Engineer: The target is a DUF4180 domain-containing protein from a Bacteroidales bacterium.

Target sequence: MFIIHPVDPSGNIAELRPGTGTIRSAEDAVDILGNASYANCTKVIIHSASFATGFFDLRTGLAGDILQKFSNYRMRLAIVGDFSHLKSRSWRDFIRESNRGKMVCFMPTVEEAISVLIK

Starting minibinder: GDEDEENLKDLFKYLRDYVYATLELIRAENEEDEEDEEEEEEEIARLEIKLEYLMKKIIEKAKKLGYDFDYDEADDLLSEFVKEIINQ

In silico complex, binder last:
Amino acid sequence: MFIIHPVDPSGNIAELRPGTGTIRSAEDAVDILGNASYANCTKVIIHSASFATGFFDLRTGLAGDILQKFSNYRMRLAIVGDFSHLKSRSWRDFIRESNRGKMVCFMPTVEEAISVLIK
Amino acid sequence: GDEDEENLKDLFKYLRDYVYATLELIRAENEEDEEDEEEEEEEIARLEIKLEYLMKKIIEKAKKLGYDFDYDEADDLLSEFVKEIINQ
């Protein structure tokens, strides 16, 4: 299910393997969070392709629902992928503000996601 | 059979880890002197989601062994199980 990245001293990172299944709901996010916590990870990487299509339509509320679970359970999240096709001002503002915070970031590569999560 | 033996070993593993995580949560919630209150809140949150995961795994493995508990039944039983262990 996860690729575990042992990092020091920030705690381990759980990278959800691509193709493990589609994240369609907050309930799916809770399952990921529980599994990552049981694997003794404090941070999670998810590839953008793992999310259901509605995640990238902010009007559905799916992104908000899912990301709220990561915030509630104090698990940092990096979403890895190509976000250049998200041209709305809402998405650009959301990504910019998320990347200024500590809970969720949007990064183009796993290596960059790891670099941000260890800080 | 061999599958039942493996399921039973998994169930006991999850029960053990559930007890350890519960005791860890009790200790974290009862700490009086906190130098880093935010870090403790994060620890508590992560323990809570770990316990929820373990609960689901325990229910799943018990079902494979012929015991069908819903979430509330399992929660009540595990709460009593932990209390019995603590009082020994």

Analyst: All structures and binding outcomes here are computed, and none is measured.

Engineer: What does D76K in the binder's third helix do?

Analyst: The design ranks about level with the start, which stays the best design so far. Neither aspartate nor lysine makes lasting contact with the target here, which probably explains why reversing the charge matters so little.

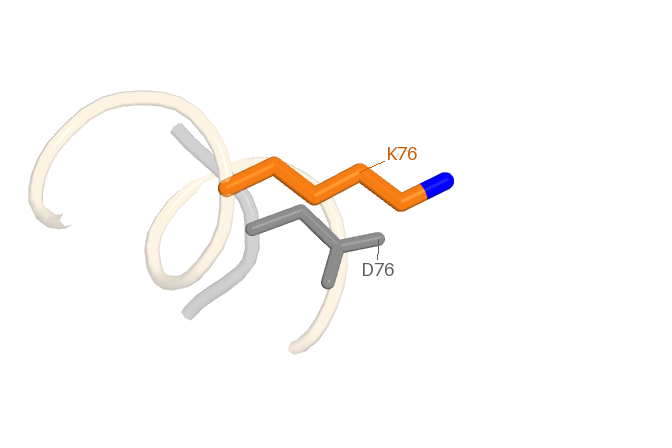
D76K, with the old side chain gray and the new one orange; target residues, blue in close-ups, are too distant to appear. The close-ups each come from a single predicted structure, whose polar contacts are dashed; some don't hold up in repeat predictions, and the text doesn't count them.

Engineer: And Y53N, in the second helix?

Analyst: It ranks far lower. The binder's Y53 lies against the target's G34, N35 and Y38, and with asparagine there is no reliable predicted complex. Glycine leaves an open patch on the target helix that a broad ring can cover, and a small polar amide probably cannot.

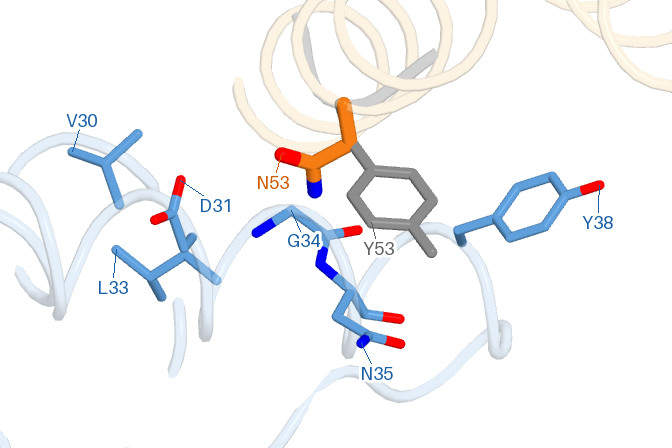
Y53N overlaid on the earlier pose, near target G34, N35 and Y38.

Engineer: What about A45V, on the same helix?

Analyst: That also ranks far lower. The binder's A45 nestles against target Y73 and R74, whereas the valine design cannot be placed with confidence. The space seems to fit a methyl group but not a branched side chain.

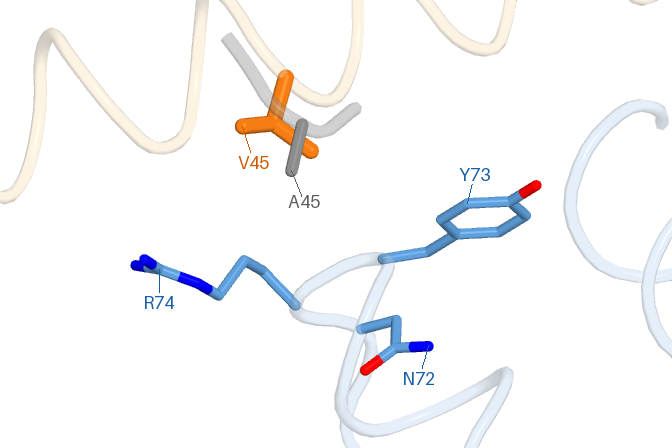
A45V beside target N72, Y73 and R74.

Engineer: How does Y53S/L54D/K56N fare?

Analyst: Far lower than the start, with no dependable binding arrangement. It removes the ring over target G34, the leucine against target Y38 and the lysine's salt bridge to target D31. Any of these losses could be responsible.

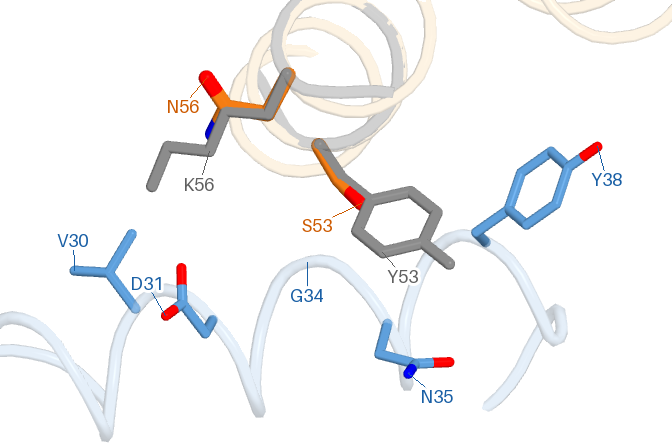
Y53S and K56N overlaid on the earlier pose, near target D31, G34 and Y38.

Engineer: And E41Q/K50Y/Y53W?

Analyst: This design ranks far lower, and its placement is uncertain. In the starting binder, E41 forms a salt bridge with target R74, while K50 rests on target S37 and Y38 and hydrogen-bonds to N40. Both charges vanish as the ring at 53 grows, so no single swap can be blamed.

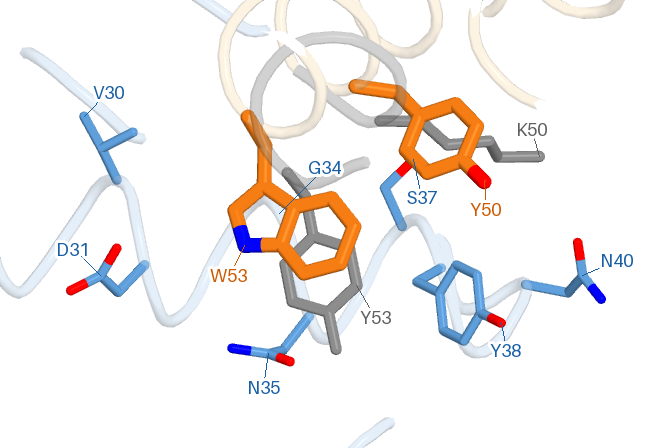
Y53W and K50Y with target G34, N35, S37, Y38 and N40.

Engineer: What happens with E42A alone?

Analyst: It ranks higher and becomes the best design so far. Binder position 42, in the second helix, touches target R74 as either glutamate or alanine, so the contacts don't explain the gain. Alanine may steady the helix or fit more easily beside the arginine.

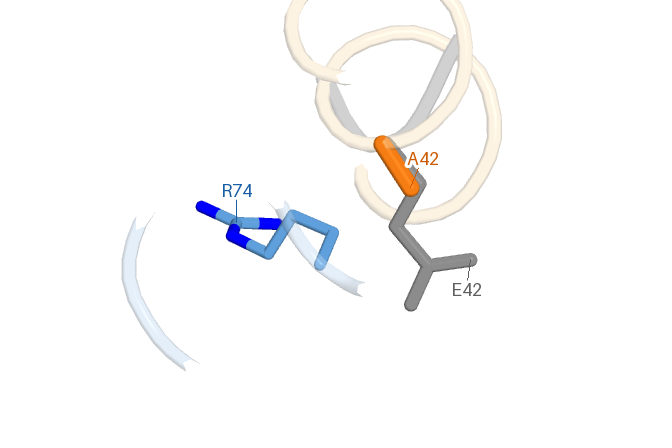
E42A next to target R74.

Engineer: Building on that, what about A42H/K50R/Y53S?

Analyst: The ranking falls far lower, and no clear complex emerges. Histidine adds bulk by target R74, arginine alters the side chain that reached target N40, and serine removes the ring over G34. Losing that ring was costly before, though it isn't isolated here.

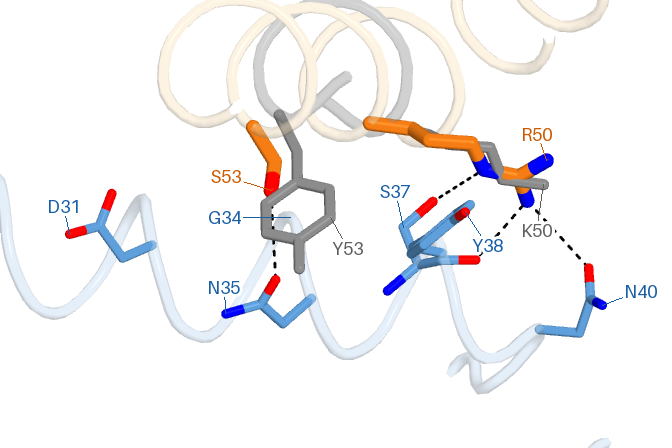
K50R and Y53S near target G34, S37, Y38 and N40.

Engineer: What does Y14R/E38Y/R46L give?

Analyst: A far lower rank, without a trustworthy pose. The binder's Y14, in the first helix, leans on target Y38, and its E38 only grazes target R74. Its R46 has a backbone hydrogen bond with target S37, contacts T42 and M75, and hydrogen-bonds to the backbone of R74. Leucine's side chain cannot hydrogen-bond, which is one plausible cause among the three swaps.

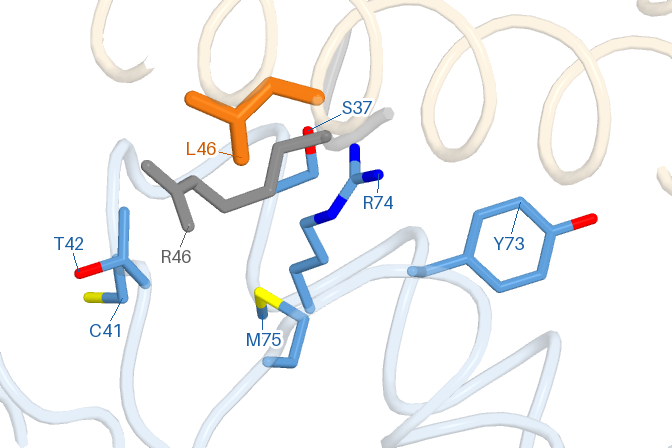
R46L among target S37, T42, R74 and M75.

Engineer: And A42N/R46T/Y53T?

Analyst: Again far lower, with the binder's position unresolved. Threonine has neither arginine's reach toward the target backbone nor tyrosine's flat face for G34. All three new residues also suit helices relatively poorly, which may contribute.

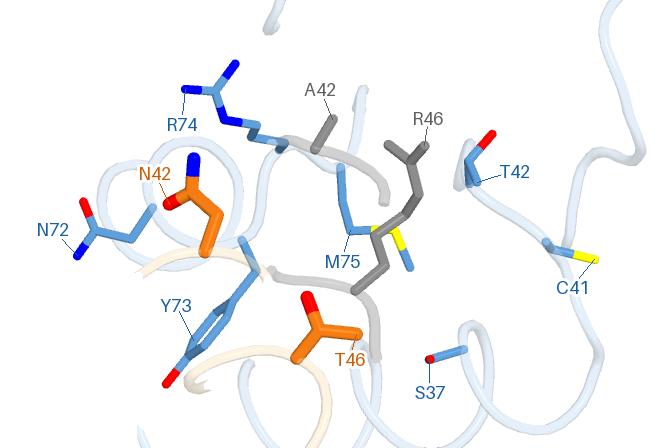
R46T and A42N near target S37, T42, R74 and M75.

Engineer: How about E41R/A45T/K56Q?

Analyst: It ranks far lower than the E42A design and has no convincing fit. The swaps remove the charge pairing with target R74 and D31, and put a positive charge near R74. Threonine also branches like valine, so it may crowd target Y73 where alanine fitted.

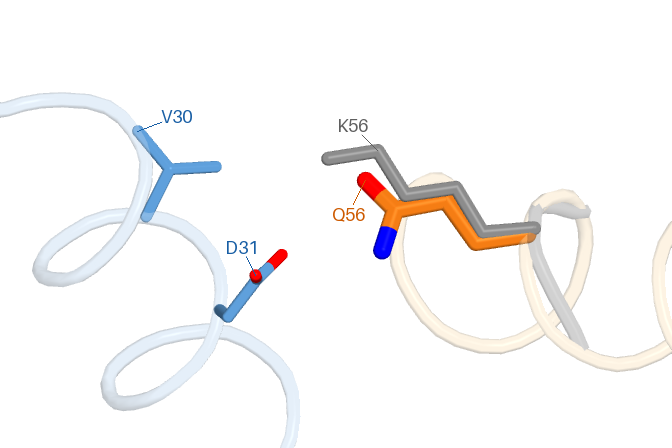
K56Q overlaid on the earlier pose, beside target V30 and D31.

Engineer: Where does E41Q/A42I/L47Y land?

Analyst: Far lower, with no reliable pose to inspect. The binder's L47 had no persistent target contact, but E41 and A42 both met target R74. Losing a charge while adding branched bulk there could be the trouble, though the tyrosine cannot be ruled out.

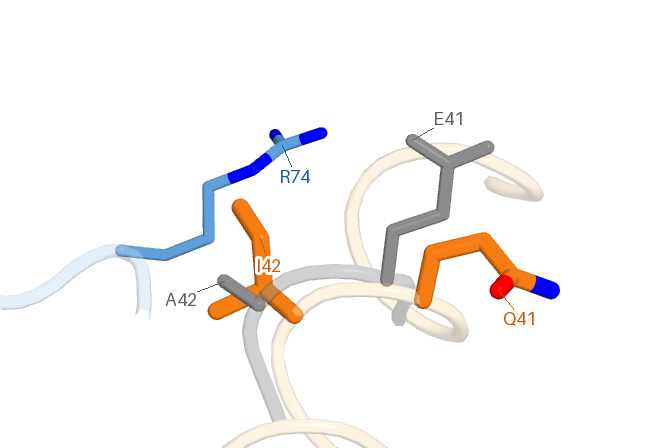
A42I and E41Q around target R74.

Engineer: And L47M/I49V/K50E?

Analyst: This one ranks lower, so it is not kept. The binder's M47 brushes target S37, and V49 keeps isoleucine's contacts with target L33, G34 and Y73. E50 still rests on target S37 and Y38 but lacks lysine's hydrogen bond to N40. That loss or the reversed charge may be the cost.

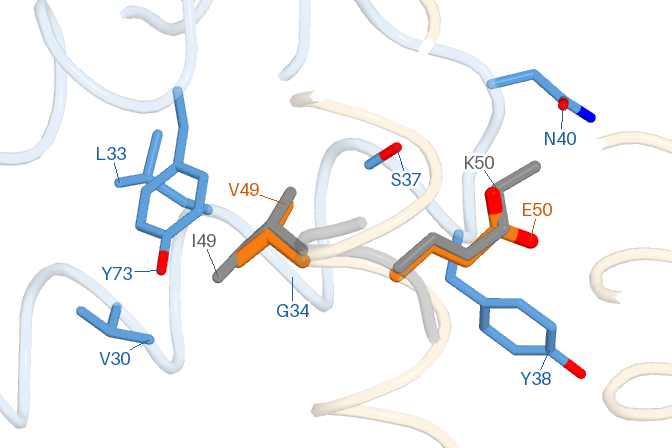
I49V and K50E with target L33, G34, S37, Y38, N40 and Y73.

Engineer: What comes of R46S/Y53T/K56H?

Analyst: It ranks far lower, and the complex is poorly defined. Serine is probably too short to reach the backbone of target R74, threonine covers little of the G34 patch, and mostly neutral histidine is a weak substitute for lysine beside target D31.

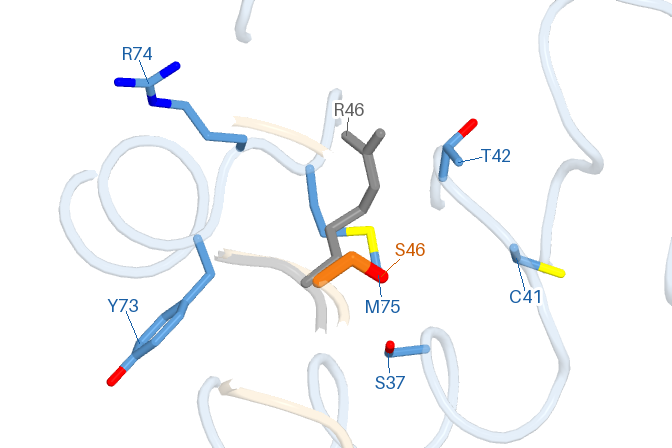
R46S overlaid on the earlier pose, near target S37, T42, R74 and M75.

Engineer: How does I49V/E52I/I86K compare?

Analyst: It ranks higher, and all three swaps join E42A in the best design so far. The binder's V49 still sits against target L33, G34 and Y73. Its I52 only skims target V30 and Y73, as glutamate did, and position 86 in the third helix has no stable target contact either way. A nonpolar residue may suit the area near V30, but the contacts give no clear cause. The binder's K50 also loses its hydrogen bond to target N40, so that bond appears dispensable.

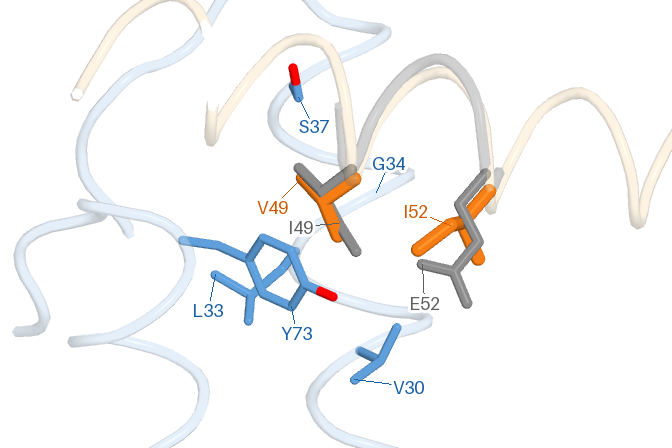
I49V and E52I near target V30, L33, G34 and Y73.

Engineer: From there, what about Y53W/F81L/I85V?

Analyst: The design ranks higher, and these swaps are carried forward too. The binder's W53 keeps the contacts with target G34, N35 and Y38 and extends to D31. The larger ring plausibly covers that helix better, although the third-helix swaps, which make no regular target contact, could act through the binder's fold. Tryptophan is evidently tolerated here, so the earlier drop with Y53W may have come from E41Q, K50Y or the combination.

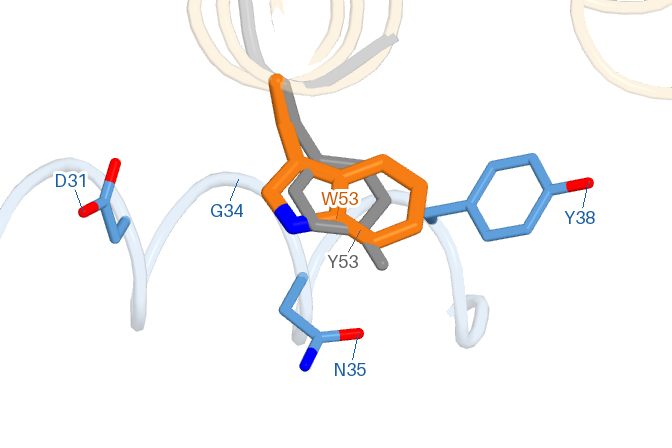
Y53W against target D31, G34, N35 and Y38.

Engineer: What does D17N/R46K/E48Q do?

Analyst: It ranks far lower and leaves no credible pose. The binder's D17, in the first helix, touched and hydrogen-bonded to target Y38, while its E48 hardly reached target Y73. Lysine keeps the charge at 46 but lacks arginine's flat, multi-donor tip, which may matter near target T42 and the R74 backbone. The effects cannot be separated.

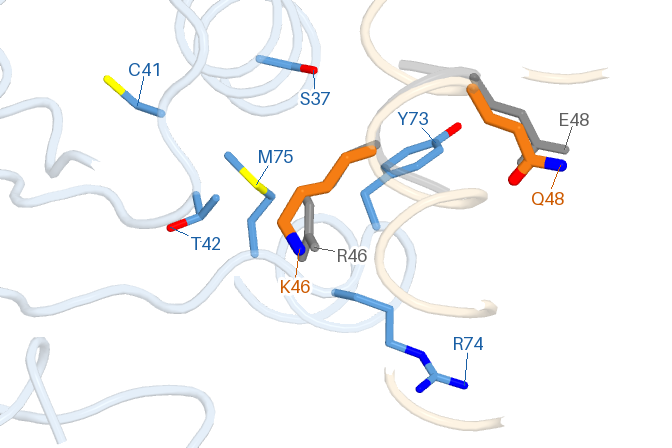
R46K and E48Q near target S37, T42, Y73 and R74.

Engineer: And E38Y/V49T/L54A?

Analyst: Far lower, with no secure placement on the target. In the best design so far, the binder's E38 forms a salt bridge with target R74, which tyrosine cannot replace. Threonine brings a hydroxyl to the largely nonpolar site by target L33 and Y73, and alanine shortens the side chain against target Y38. Each could hurt.

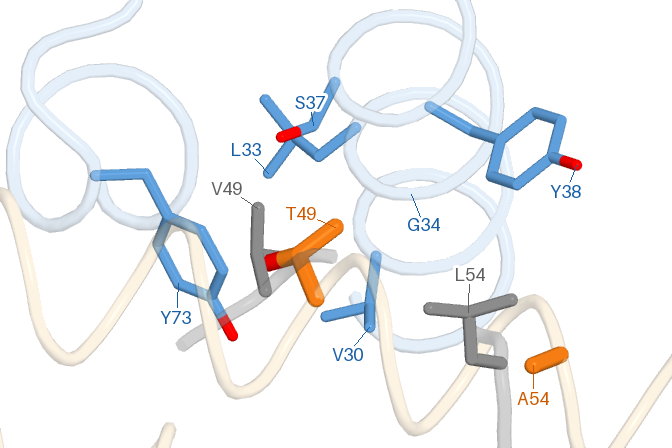
V49T and L54A near target L33, G34, Y38 and Y73.

Engineer: Which design is best overall?

Analyst: The one carrying E42A/I49V/E52I/Y53W/F81L/I85V/I86K. It ranks far higher than the start, and its interface is predicted with confidence.

Final sequence: GDEDEENLKDLFKYLRDYVYATLELIRAENEEDEEDEEEEEAEIARLEVKLIWLMKKIIEKAKKLGYDFDYDEADDLLSELVKEVKNQ

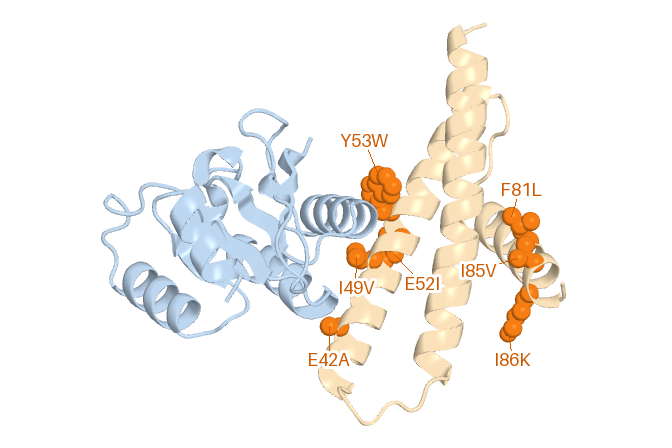
The whole final complex, with the target pale blue, the binder pale orange and side chains that differ from the start as orange spheres.

Engineer: So what does this target want from a binder?

Analyst: The predictions favor a helix with a broad aromatic residue at binder position 53, tyrosine or tryptophan, over target G34, N35 and Y38. They favor alanine at 45 and 42, close against target Y73 and R74. Single swaps support these three positions.

The other preferences rest on contacts and combined swaps. On the binder, they are isoleucine or valine at 49 for target L33, G34 and Y73, and arginine at 46 for hydrogen bonding to the target backbone. The binder's Y14, D17, K50 and L54 surround target Y38. Complementary charges flank this core, with binder E38 and E41 pairing with target R74, and binder K56 with target D31.

The predictions argue most directly against a small polar residue at 53 and branched bulk at 45. Designs that replace R46, reverse the charge at 50 or give up the flanking salt bridges also rank lower, though always with other swaps present.